# Supplementary Note: Stepwise Substitutions in a Nanobody Directed at the RimO Radical SAM Core

The target was the radical SAM core domain of ribosomal protein uS12 methylthiotransferase RimO from *Francisella philomiragia* subsp. *philomiragia*.

Target sequence: LTPRHYSYLKISEGCNNTCTFCIIPDIRGKLKSRSIDNIMKEAEKLKNAGVKELLVISQDTSAYGVDIKYKSGIWNDKEYQSNILDLATALGDLDMWTRLHYVYPYPHVDKIVPLMAQGKILPYLDVPLQHSSPEVLKRMKRPAHTQKTLDRINKWRDICPDITIRSTFIVGFPGETEADFEHLLDFAEKAQLDRVGCFKYSEVEGAKANQFDNLISEEVKQQRLDEFMGLQAQISAD

Starting nanobody sequence: QVQLVESGGGLVQVGGSLRLSCVVSGSLLLFDEMGWYRQAPGKRREMVADIMDGGIIQYAGSVKGRFTISRDNAKKTSYLQMNNVKPEDTGVYYCRLFHLREYWGQGTQVTVSS

Computed backbone of the complex, before any changes:
Amino acid sequence: LTPRHYSYLKISEGCNNTCTFCIIPDIRGKLKSRSIDNIMKEAEKLKNAGVKELLVISQDTSAYGVDIKYKSGIWNDKEYQSNILDLATALGDLDMWTRLHYVYPYPHVDKIVPLMAQGKILPYLDVPLQHSSPEVLKRMKRPAHTQKTLDRINKWRDICPDITIRSTFIVGFPGETEADFEHLLDFAEKAQLDRVGCFKYSEVEGAKANQFDNLISEEVKQQRLDEFMGLQAQISAD
Amino acid sequence: QVQLVESGGGLVQVGGSLRLSCVVSGSLLLFDEMGWYRQAPGKRREMVADIMDGGIIQYAGSVKGRFTISRDNAKKTSYLQMNNVKPEDTGVYYCRLFHLREYWGQGTQVTVSS
Repeated sequence: LTPRHYSYLKISEGCNNTCTFCIIPDIRGKLKSRSIDNIMKEAEKLKNAGVKELLVISQDTSAYGVDIKYKSGIWNDKEYQSNILDLATALGDLDMWTRLHYVYPYPHVDKIVPLMAQGKILPYLDVPLQHSSPEVLKRMKRPAHTQKTLDRINKWRDICPDITIRSTFIVGFPGETEADFEHLLDFAEKAQLDRVGCFKYSEVEGAKANQFDNLISEEVKQQRLDEFMGLQAQISAD
Repeated sequence: QVQLVESGGGLVQVGGSLRLSCVVSGSLLLFDEMGWYRQAPGKRREMVADIMDGGIIQYAGSVKGRFTISRDNAKKTSYLQMNNVKPEDTGVYYCRLFHLREYWGQGTQVTVSS
């Protein structure tokens, strides 16, 4: 067997968010977090097994620990609370490449960026923004203030100039107009994100968005996907 | 240092087939995403096919059903199988890789002739 050079480190299961769409239709119930000492035992075993990079995953890594009231744990004779900031700090002290995936943009996420600047964790932030248009975001039940998001991105880059910002967007969400899509293109050009994934909205059984008016044809969804990815490819090539 | 090297480009007749390969060299061992993009003279670079994080595959509408992307992580290689090619498929084809940042190859020319 080829030795693994990276490993996923799952820190919690489930999610408490109420978004009206689902890129991944498998909702796994309410948030259930692992204690920080349990996670750090696994991380140490992975380091000792030769793993070089940890990919910290959850359906929402920024909410880690809220369900267990940030229960304290001891690792390496130091007390940590089971929250994302303390976990990132502890993992950084393990001297492994560590990056966080699927970070919902709660305000406290801004506190993780200084750890990247300090070299504690990799300068990488995966924040699925989903869209930029206030009207589309409102239908998605996501934060809807585009300028505030651009200002946050600029702040993150001020703190950590080497930061890689990855995001994910959905085109063709019910009710998305040409103006909404052009807003998204304008946002992408202004934000200059380092990598974006873009998906066509796909109806998922049971998702609330399936019942919205103004469904978008598959042809238009494909056109918008092609156009968005072309813009992003040019940004990335520069 | 990471380098992407495309091969397999060239002249192909309309309706024909061509297979592009992209080999990743250097120390990078994890590949979140790999893809193929193309650019005709005077036009914007466009997505042809992407293998996204999690293994999800996307194609441009213009190539869906005709092209197939695959990868072999052990060989650090991405493939683009181009079938039933059309004149509008002419262009420079670039390999793309993402891990912590984007990496691009130098490109390989594909020319579709009648």

All structures and binding effects described here are computed estimates, and only experiment could confirm them.

## Step 1: Leu28Arg and Arg101Lys

Residues are numbered sequentially along each chain shown, and the starting nanobody served as the first parent. The complex between the target and the Leu28Arg, Arg101Lys variant was predicted to bind more tightly than the parent. Position 28 lies in CDR1 and position 101 in CDR3, and neither original side chain had a steady contact with the target. Arg28 came only lightly against target His5, while Lys101 still made no lasting contact. Elsewhere, binder Asp53 gained a hydrogen bond to target Tyr102, and binder Asp32 lost its salt bridge with target Arg99. These small shifts do not clearly explain the gain, and the two changes were not separated. Both were carried forward in the new parent.

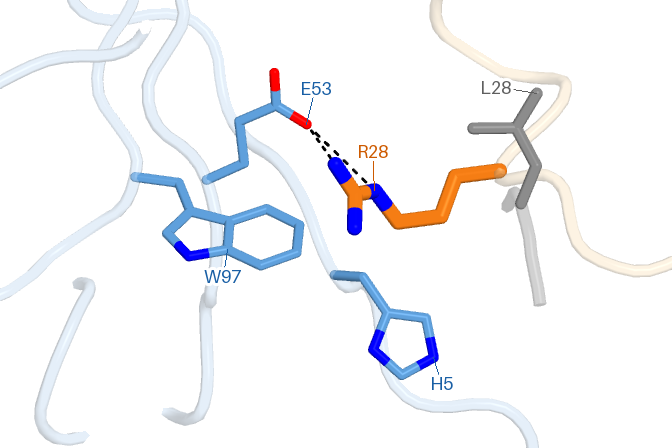
Close-up of Leu28Arg, with the old side chain in gray, the new one in orange and target residues His5, Glu53 and Trp97 in blue. Only one of the repeated predictions is pictured each time, with dashes for its possible hydrogen bonds; the text counts only contacts that most of the models share.

## Step 2: Asp50Ile

Affinity annotation (Asp50Ile): predicted decline from the parent. Asp50, in CDR2, had formed a salt bridge with target Arg195. Ile50 made only slight contact with target Met229. The surroundings rearranged as well: binder Asp32 gained salt bridges with target Arg99 and Arg195, but binder Glu33 lost its salt bridge with target Arg166, and Asp53 lost its hydrogen bond to target Tyr102. The likely reason for the decline is that isoleucine has no charge with which to answer Arg195. The parent was kept.

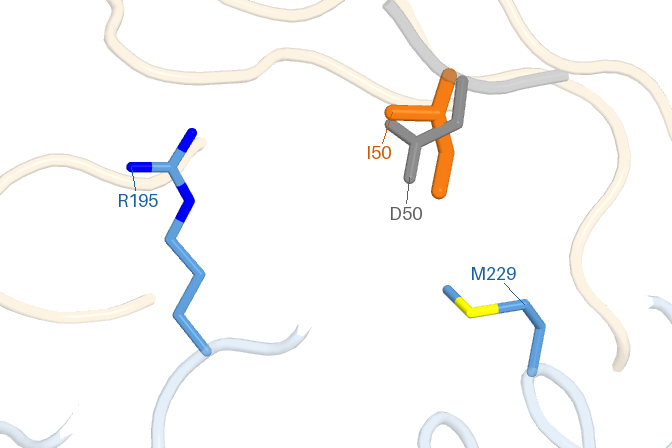
Close-up of Asp50Ile, with target residues Arg195 and Met229 drawn.

## Step 3: Leu30Ile and Ile56Trp

For the variant Leu30Ile, Ile56Trp on the binder, predicted affinity decreased relative to the parent. In CDR1, Leu30 had packed against target Tyr6; Ile30 kept that contact and added one with target Glu53. In CDR2, both Ile56 and its replacement Trp56 packed against target Phe199. The loss appeared next door, where binder Met52 no longer packed against Phe199. One possible reading is that the larger tryptophan crowded Met52 away from that ring, although the two changes were made together and neither can be singled out. The parent was unchanged.

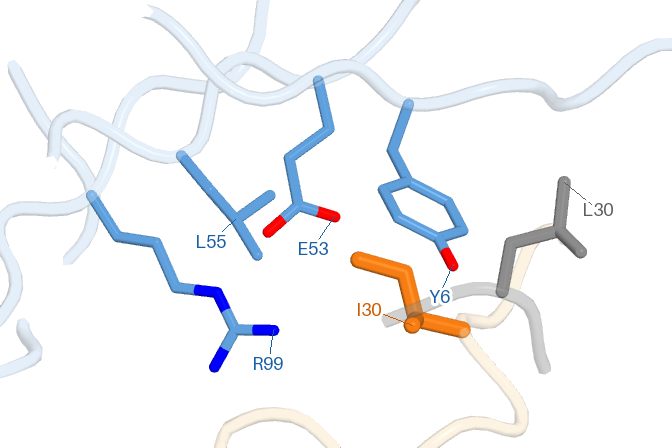
Close-up of Leu30Ile, with the old binder laid onto the new pose and target residues Tyr6, Glu53, Leu55 and Arg99 drawn.

## Step 4: Phe31Tyr

After Phe31Tyr, the binder was expected to show parity in affinity with the parent. Phe31, in CDR1, had no steady contact with the target at this stage. Tyr31 packed against target Tyr6 and Tyr8, and its backbone formed a hydrogen bond to Tyr6. The contacts do not explain why these additions brought no predicted benefit. What the step does suggest is that a second aromatic residue was tolerated at position 31. The change was not adopted, so Phe31 stayed in the parent.

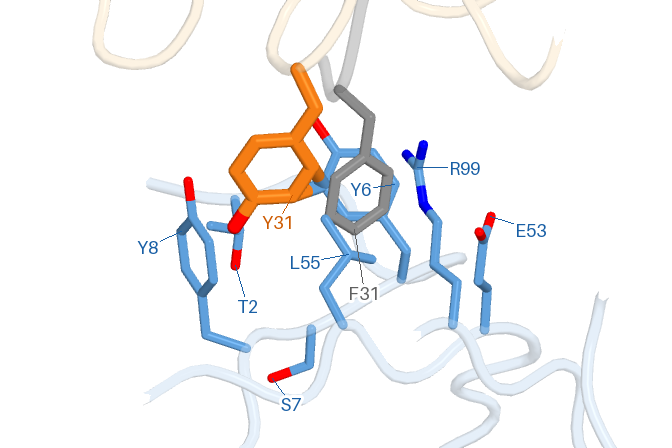
Close-up of Phe31Tyr, with target residues Thr2, Tyr6, Ser7, Tyr8, Glu53, Leu55 and Arg99 drawn.

## Step 5: Phe31Leu, Glu33Gln and Glu102Phe

Taken together, Phe31Leu, Glu33Gln and Glu102Phe appeared to disfavor binding strongly, according to the prediction. In the parent, Phe31 lacked a steady contact, Glu33 in CDR1 formed salt bridges with target Arg166 and Arg195, and Glu102 in CDR3 hydrogen-bonded to target Ser236. The variant could not be placed on the target with confidence, so no new contacts can be described for any of the three residues. Glutamine is uncharged, and losing the acid that faced two arginines may have contributed, but this step cannot divide the blame. The parent was retained.

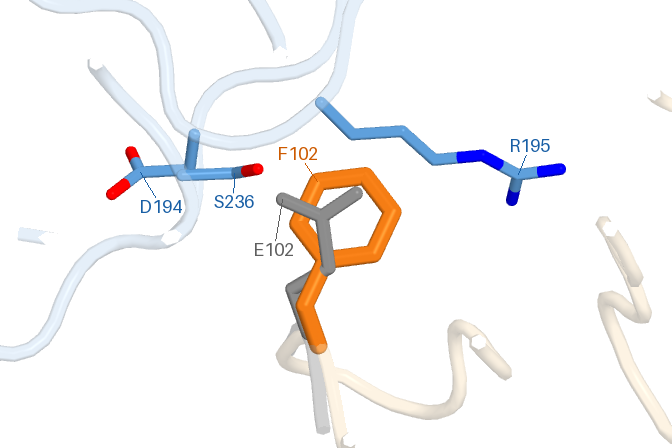
Close-up of Glu102Phe, with target residues Asp194, Arg195 and Ser236 drawn.

## Step 6: Asp53Glu

The complex between the target and the Asp53Glu variant was predicted to bind about as tightly as the parent. Asp53, in CDR2, had hydrogen-bonded to target Tyr102. Glu53 instead formed a hydrogen bond to target His101 and a salt bridge with target Arg166, but it also lay near target Asp126, which carries the same negative charge. The new attraction may have been offset by that repulsion and by the loss of the Tyr102 bond. Asp53 remained in the parent.

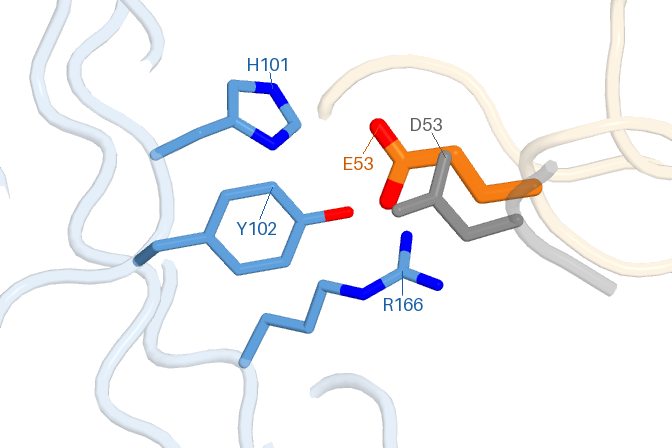
Close-up of Asp53Glu, with target residues His101, Tyr102 and Arg166 drawn.

## Step 7: Met52Thr, Gln58Tyr and Arg96Asp

Affinity annotation (Met52Thr, Gln58Tyr, Arg96Asp): large predicted decline from the parent. In CDR2, Met52 had packed against target Phe199, while the side chain of Gln58 had hydrogen-bonded to the backbone of target Cys198 and packed against target Leu225. Arg96, in CDR3, had sat near the like-charged target Arg195. The variant settled in a different pose. There, Thr52 hydrogen-bonded to target Asp110, Tyr58 packed against target Lys148, Asp151, Arg152 and Lys155, and Asp96 had no steady contact. Since the binder had moved, the new contacts cannot be weighed one against one with the old, and no single change can be blamed. The parent stood.

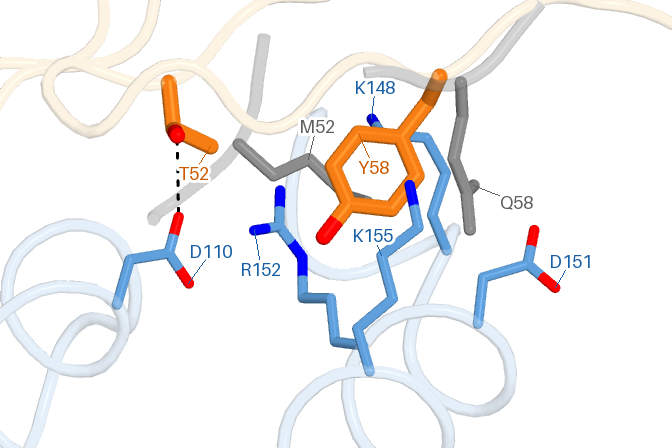
Close-up of Gln58Tyr and Met52Thr, with the old binder laid onto the new pose and target residues Asp110, Lys148, Asp151, Arg152 and Lys155 drawn.

## Step 8: Tyr59Asp and Arg96Lys

For the variant Tyr59Asp, Arg96Lys on the binder, predicted affinity fell far below that of the parent. Tyr59, in CDR2, had formed a hydrogen bond to target Gln222 through its backbone. Asp59 lost that bond and only grazed Gln222 and Leu225. Lys96 kept its positive charge near target Arg195, much as Arg96 had. Binder Arg44 gained a hydrogen bond and packing with target Gln234, and Asp53 gained a hydrogen bond to target His101, but Met52 lost Phe199 and binder Trp104 lost its hydrogen bond to target Ser236. A small, charged aspartate probably suits the surface near Leu225 less well than tyrosine, though the paired design leaves this unproven. The parent did not change.

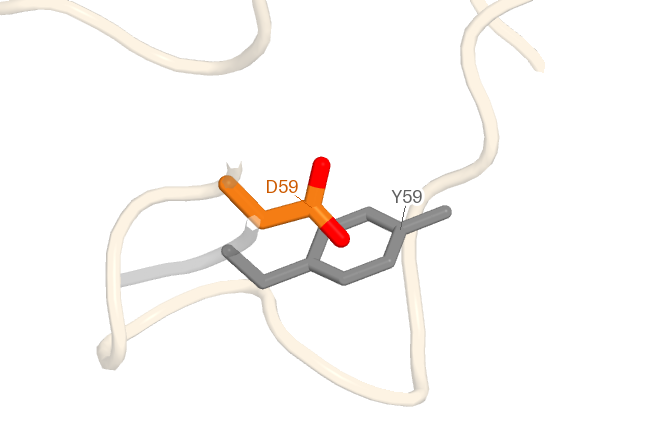
Close-up of Tyr59Asp, where no target residue is close enough to be drawn.

## Step 9: Asp53Phe

After Asp53Phe, the binder was expected to show a gain in affinity over the parent. Asp53 had offered a single hydrogen bond to target Tyr102. Phe53 exchanged it for packing against four target residues: Tyr8, Leu55, His101 and Tyr102. The probable reason is that an aromatic, nonpolar side chain suits a patch made of three ring-bearing residues and a leucine. Because this was the only change, the predicted gain can be assigned to it. Phe53 was carried forward in the new parent.

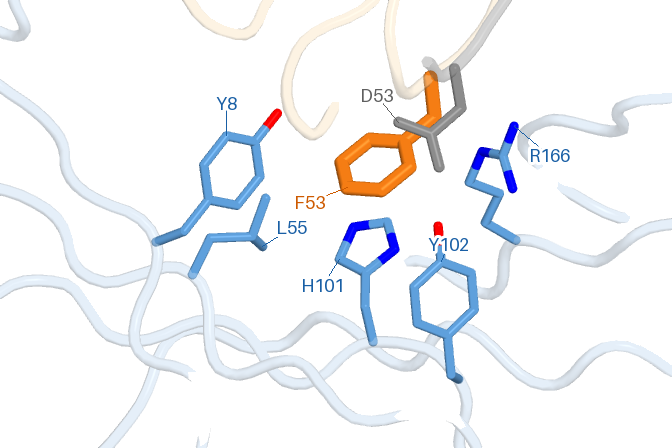
Close-up of Asp53Phe, with target residues Tyr8, Leu55, His101, Tyr102 and Arg166 drawn.

## Step 10: Glu33Phe

Taken on its own, Glu33Phe appeared to disfavor binding strongly in the prediction. Glu33 had formed salt bridges with target Arg166 and Arg195 and had also packed against Arg195. With phenylalanine there, the binder had no reliable placement on the target, so the new contacts are unknown. The plainest inference is that phenylalanine cannot supply the negative charge that had paired with both arginines. Glu33 stayed in the parent.

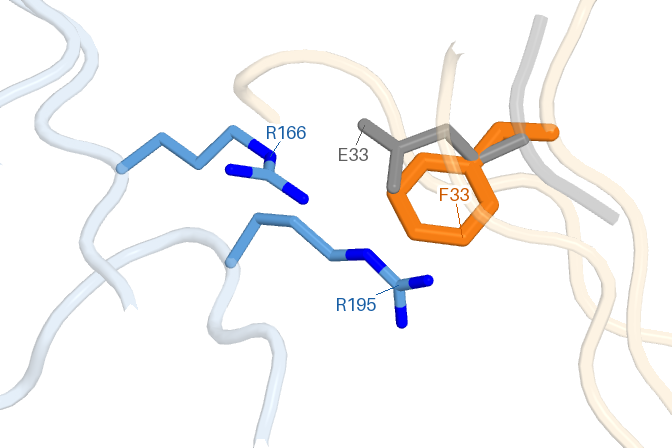
Close-up of Glu33Phe, with the variant laid onto the earlier design's pose and target residues Arg166 and Arg195 drawn.

## Step 11: Gly54Pro, His99Asn and Glu102Met

The complex between the target and the Gly54Pro, His99Asn, Glu102Met variant was predicted to bind more tightly than the parent. Gly54, in CDR2, had no steady contact, whereas Pro54 lightly met target Tyr8 and Tyr102. In CDR3, His99 had hydrogen-bonded to target Glu53; Asn99 instead formed a hydrogen bond to target Arg99 through its backbone. Glu102 gave up its hydrogen bond to target Ser236, and Met102 packed against Arg195 and Ser236.

Nearby, binder Leu30 gained packing on target His5, Phe31 moved from Tyr6 to Arg99, and Leu100 gained target Pro123. Met47 lost Leu225, and Gln58 lost its bond to the Cys198 backbone. Broader nonpolar packing may have helped, but the three changes cannot be ranked. All were carried forward in the new parent.

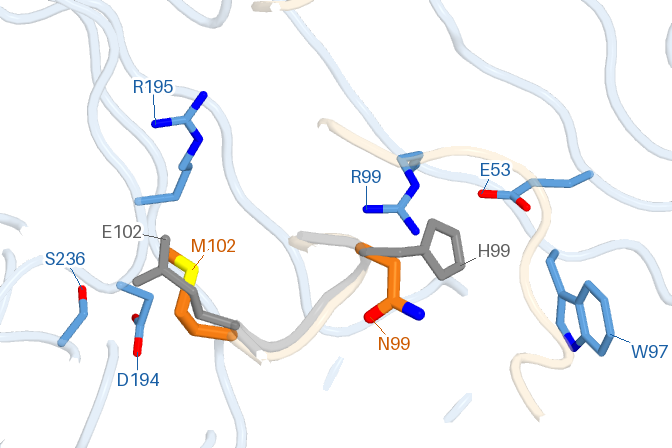
Close-up of Glu102Met and His99Asn, with target residues Glu53, Trp97, Arg99, Asp194, Arg195 and Ser236 drawn.

## Step 12: Phe31Ser, Asp50Tyr and Phe98His

Affinity annotation (Phe31Ser, Asp50Tyr, Phe98His): large predicted decline from the parent. Phe31 had by now packed against target Leu55, Arg99 and His101. Ser31 touched Tyr6 and Leu55 and hydrogen-bonded to Arg99. Asp50 lost its salt bridge with Arg195, leaving Tyr50 packed on Met229. In CDR3, Phe98 had packed against target Tyr124, Thr164 and Arg195; His98 kept only Arg195, adding hydrogen bonds to it and to the backbone of target Asp194. Binder Arg44 also lost its contacts with target Glu227 and Gly230. The new polar contacts apparently did not make up for the lost salt bridge and aromatic packing, although the shares are unknown. The parent was kept.

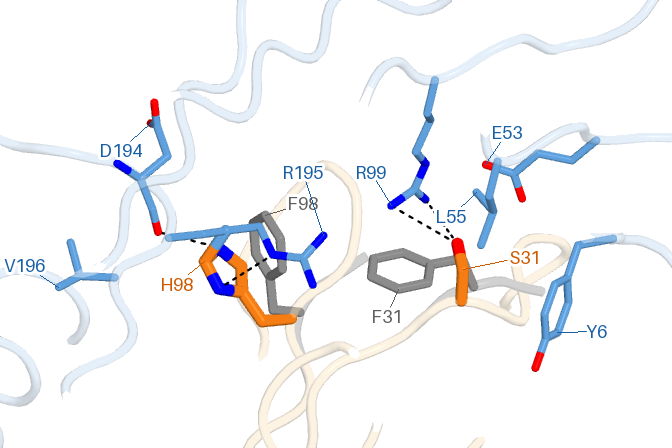
Close-up of Phe31Ser and Phe98His, with target residues Tyr6, Glu53, Leu55, Arg99, Asp194, Arg195 and Val196 drawn.

## Step 13: Phe31Leu and Met52Leu

For the variant Phe31Leu, Met52Leu on the binder, predicted affinity dropped far below that of the parent. Leu31 held none of the steady contacts that Phe31 had made with target Leu55, Arg99 and His101. Leu52 still packed against Phe199 but lost target Gly197. Binder Leu30 also lost His5, while Gln58 regained its hydrogen bond to the Cys198 backbone. Leucine lacks an aromatic ring, which may be why it could not replace Phe31, but the accompanying change at position 52 keeps this uncertain. The parent was unchanged.

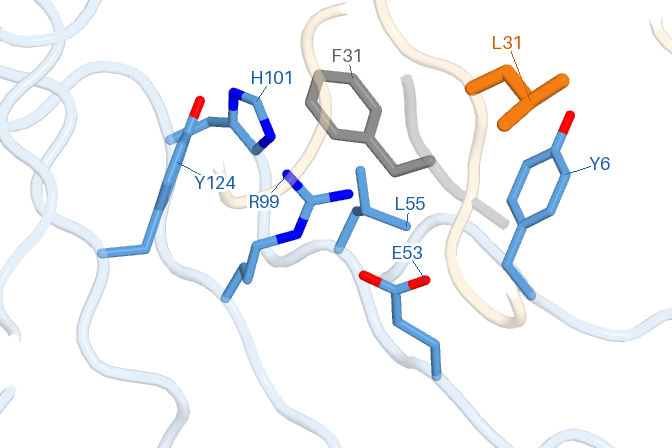
Close-up of Phe31Leu, with target residues Tyr6, Glu53, Leu55, Arg99, His101 and Tyr124 drawn.

## Step 14: Phe53Trp, Tyr59Met and Leu100Thr

After Phe53Trp, Tyr59Met and Leu100Thr, the binder was expected to show a loss in affinity relative to the parent. Trp53 kept packing only against target Tyr102, losing Tyr8, Leu55 and His101. Met59 preserved the backbone hydrogen bond to Gln222. Thr100 kept Tyr124 and the backbone hydrogen bond to Thr164, but exchanged Pro123 for Arg99. Binder Leu30 lost His5 and Trp104 lost target Ala233, despite new contacts from Phe31, Gln58 and Phe98. Tryptophan may be too large for the site that held Phe53, but the loss cannot be pinned on it alone. The parent from step 11 therefore stood.

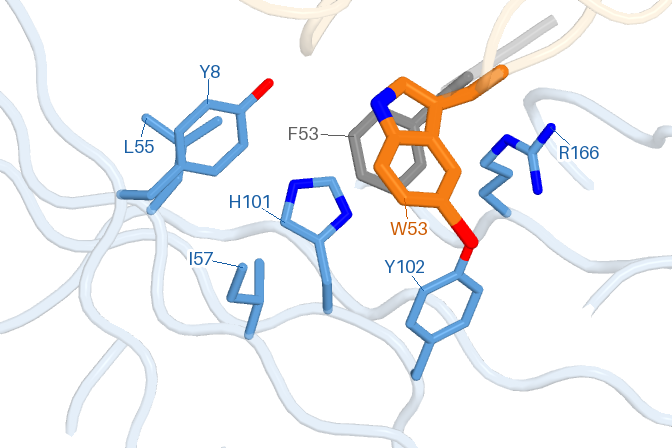
Close-up of Phe53Trp, with target residues Tyr8, Leu55, Ile57, His101, Tyr102 and Arg166 drawn.

## Final design

The best design overall was the step 11 variant, predicted to bind far more tightly than the starting nanobody. It carried Leu28Arg, Asp53Phe, Gly54Pro, His99Asn, Arg101Lys and Glu102Met.

Final nanobody sequence: QVQLVESGGGLVQVGGSLRLSCVVSGSRLLFDEMGWYRQAPGKRREMVADIMFPGIIQYAGSVKGRFTISRDNAKKTSYLQMNNVKPEDTGVYYCRLFNLKMYWGQGTQVTVSS

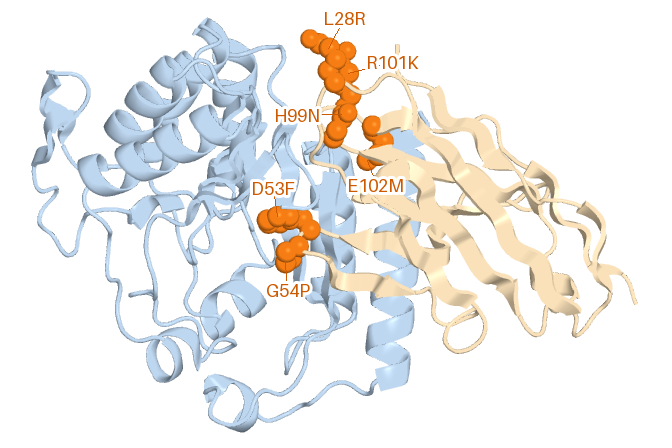
The whole final complex, with the target in pale blue, the binder in pale orange and the side chains that differ from the start as orange spheres.

## What this target wants from a binder

The predictions favor acids facing the target's arginines. Glu33 pairs with Arg166 and Arg195, and replacing it with phenylalanine alone was strongly unfavorable; glutamine also failed, though in company. Asp50 pairs with Arg195, and isoleucine alone was worse there, as was a group containing tyrosine.

They also favor an aromatic patch in CDR1 and CDR2. Phenylalanine at 53, against Tyr8, Leu55, His101 and Tyr102, is the best-supported single gain. Glutamate merely matched aspartate there, and tryptophan appeared only in a losing group. Position 31 accepted phenylalanine or tyrosine, while leucine and serine occurred only in groups that fared far worse.

Other lessons are more tentative. Met52 on Phe199, Tyr59 near Gln222, and Phe98 and Leu100 beside Tyr124 seem worth keeping, since changes at each came only with losses, always in combination. Met102 belonged to a favorable group, but its own share is unknown, as are those of Arg28, Pro54, Asn99 and Lys101. Arg96 lies near the like-charged Arg195, yet neither lysine nor aspartate there came with a gain.

The chief things to avoid are removing the acids at 33 and 50, and trading the aromatic ring at 31 for a small or aliphatic side chain.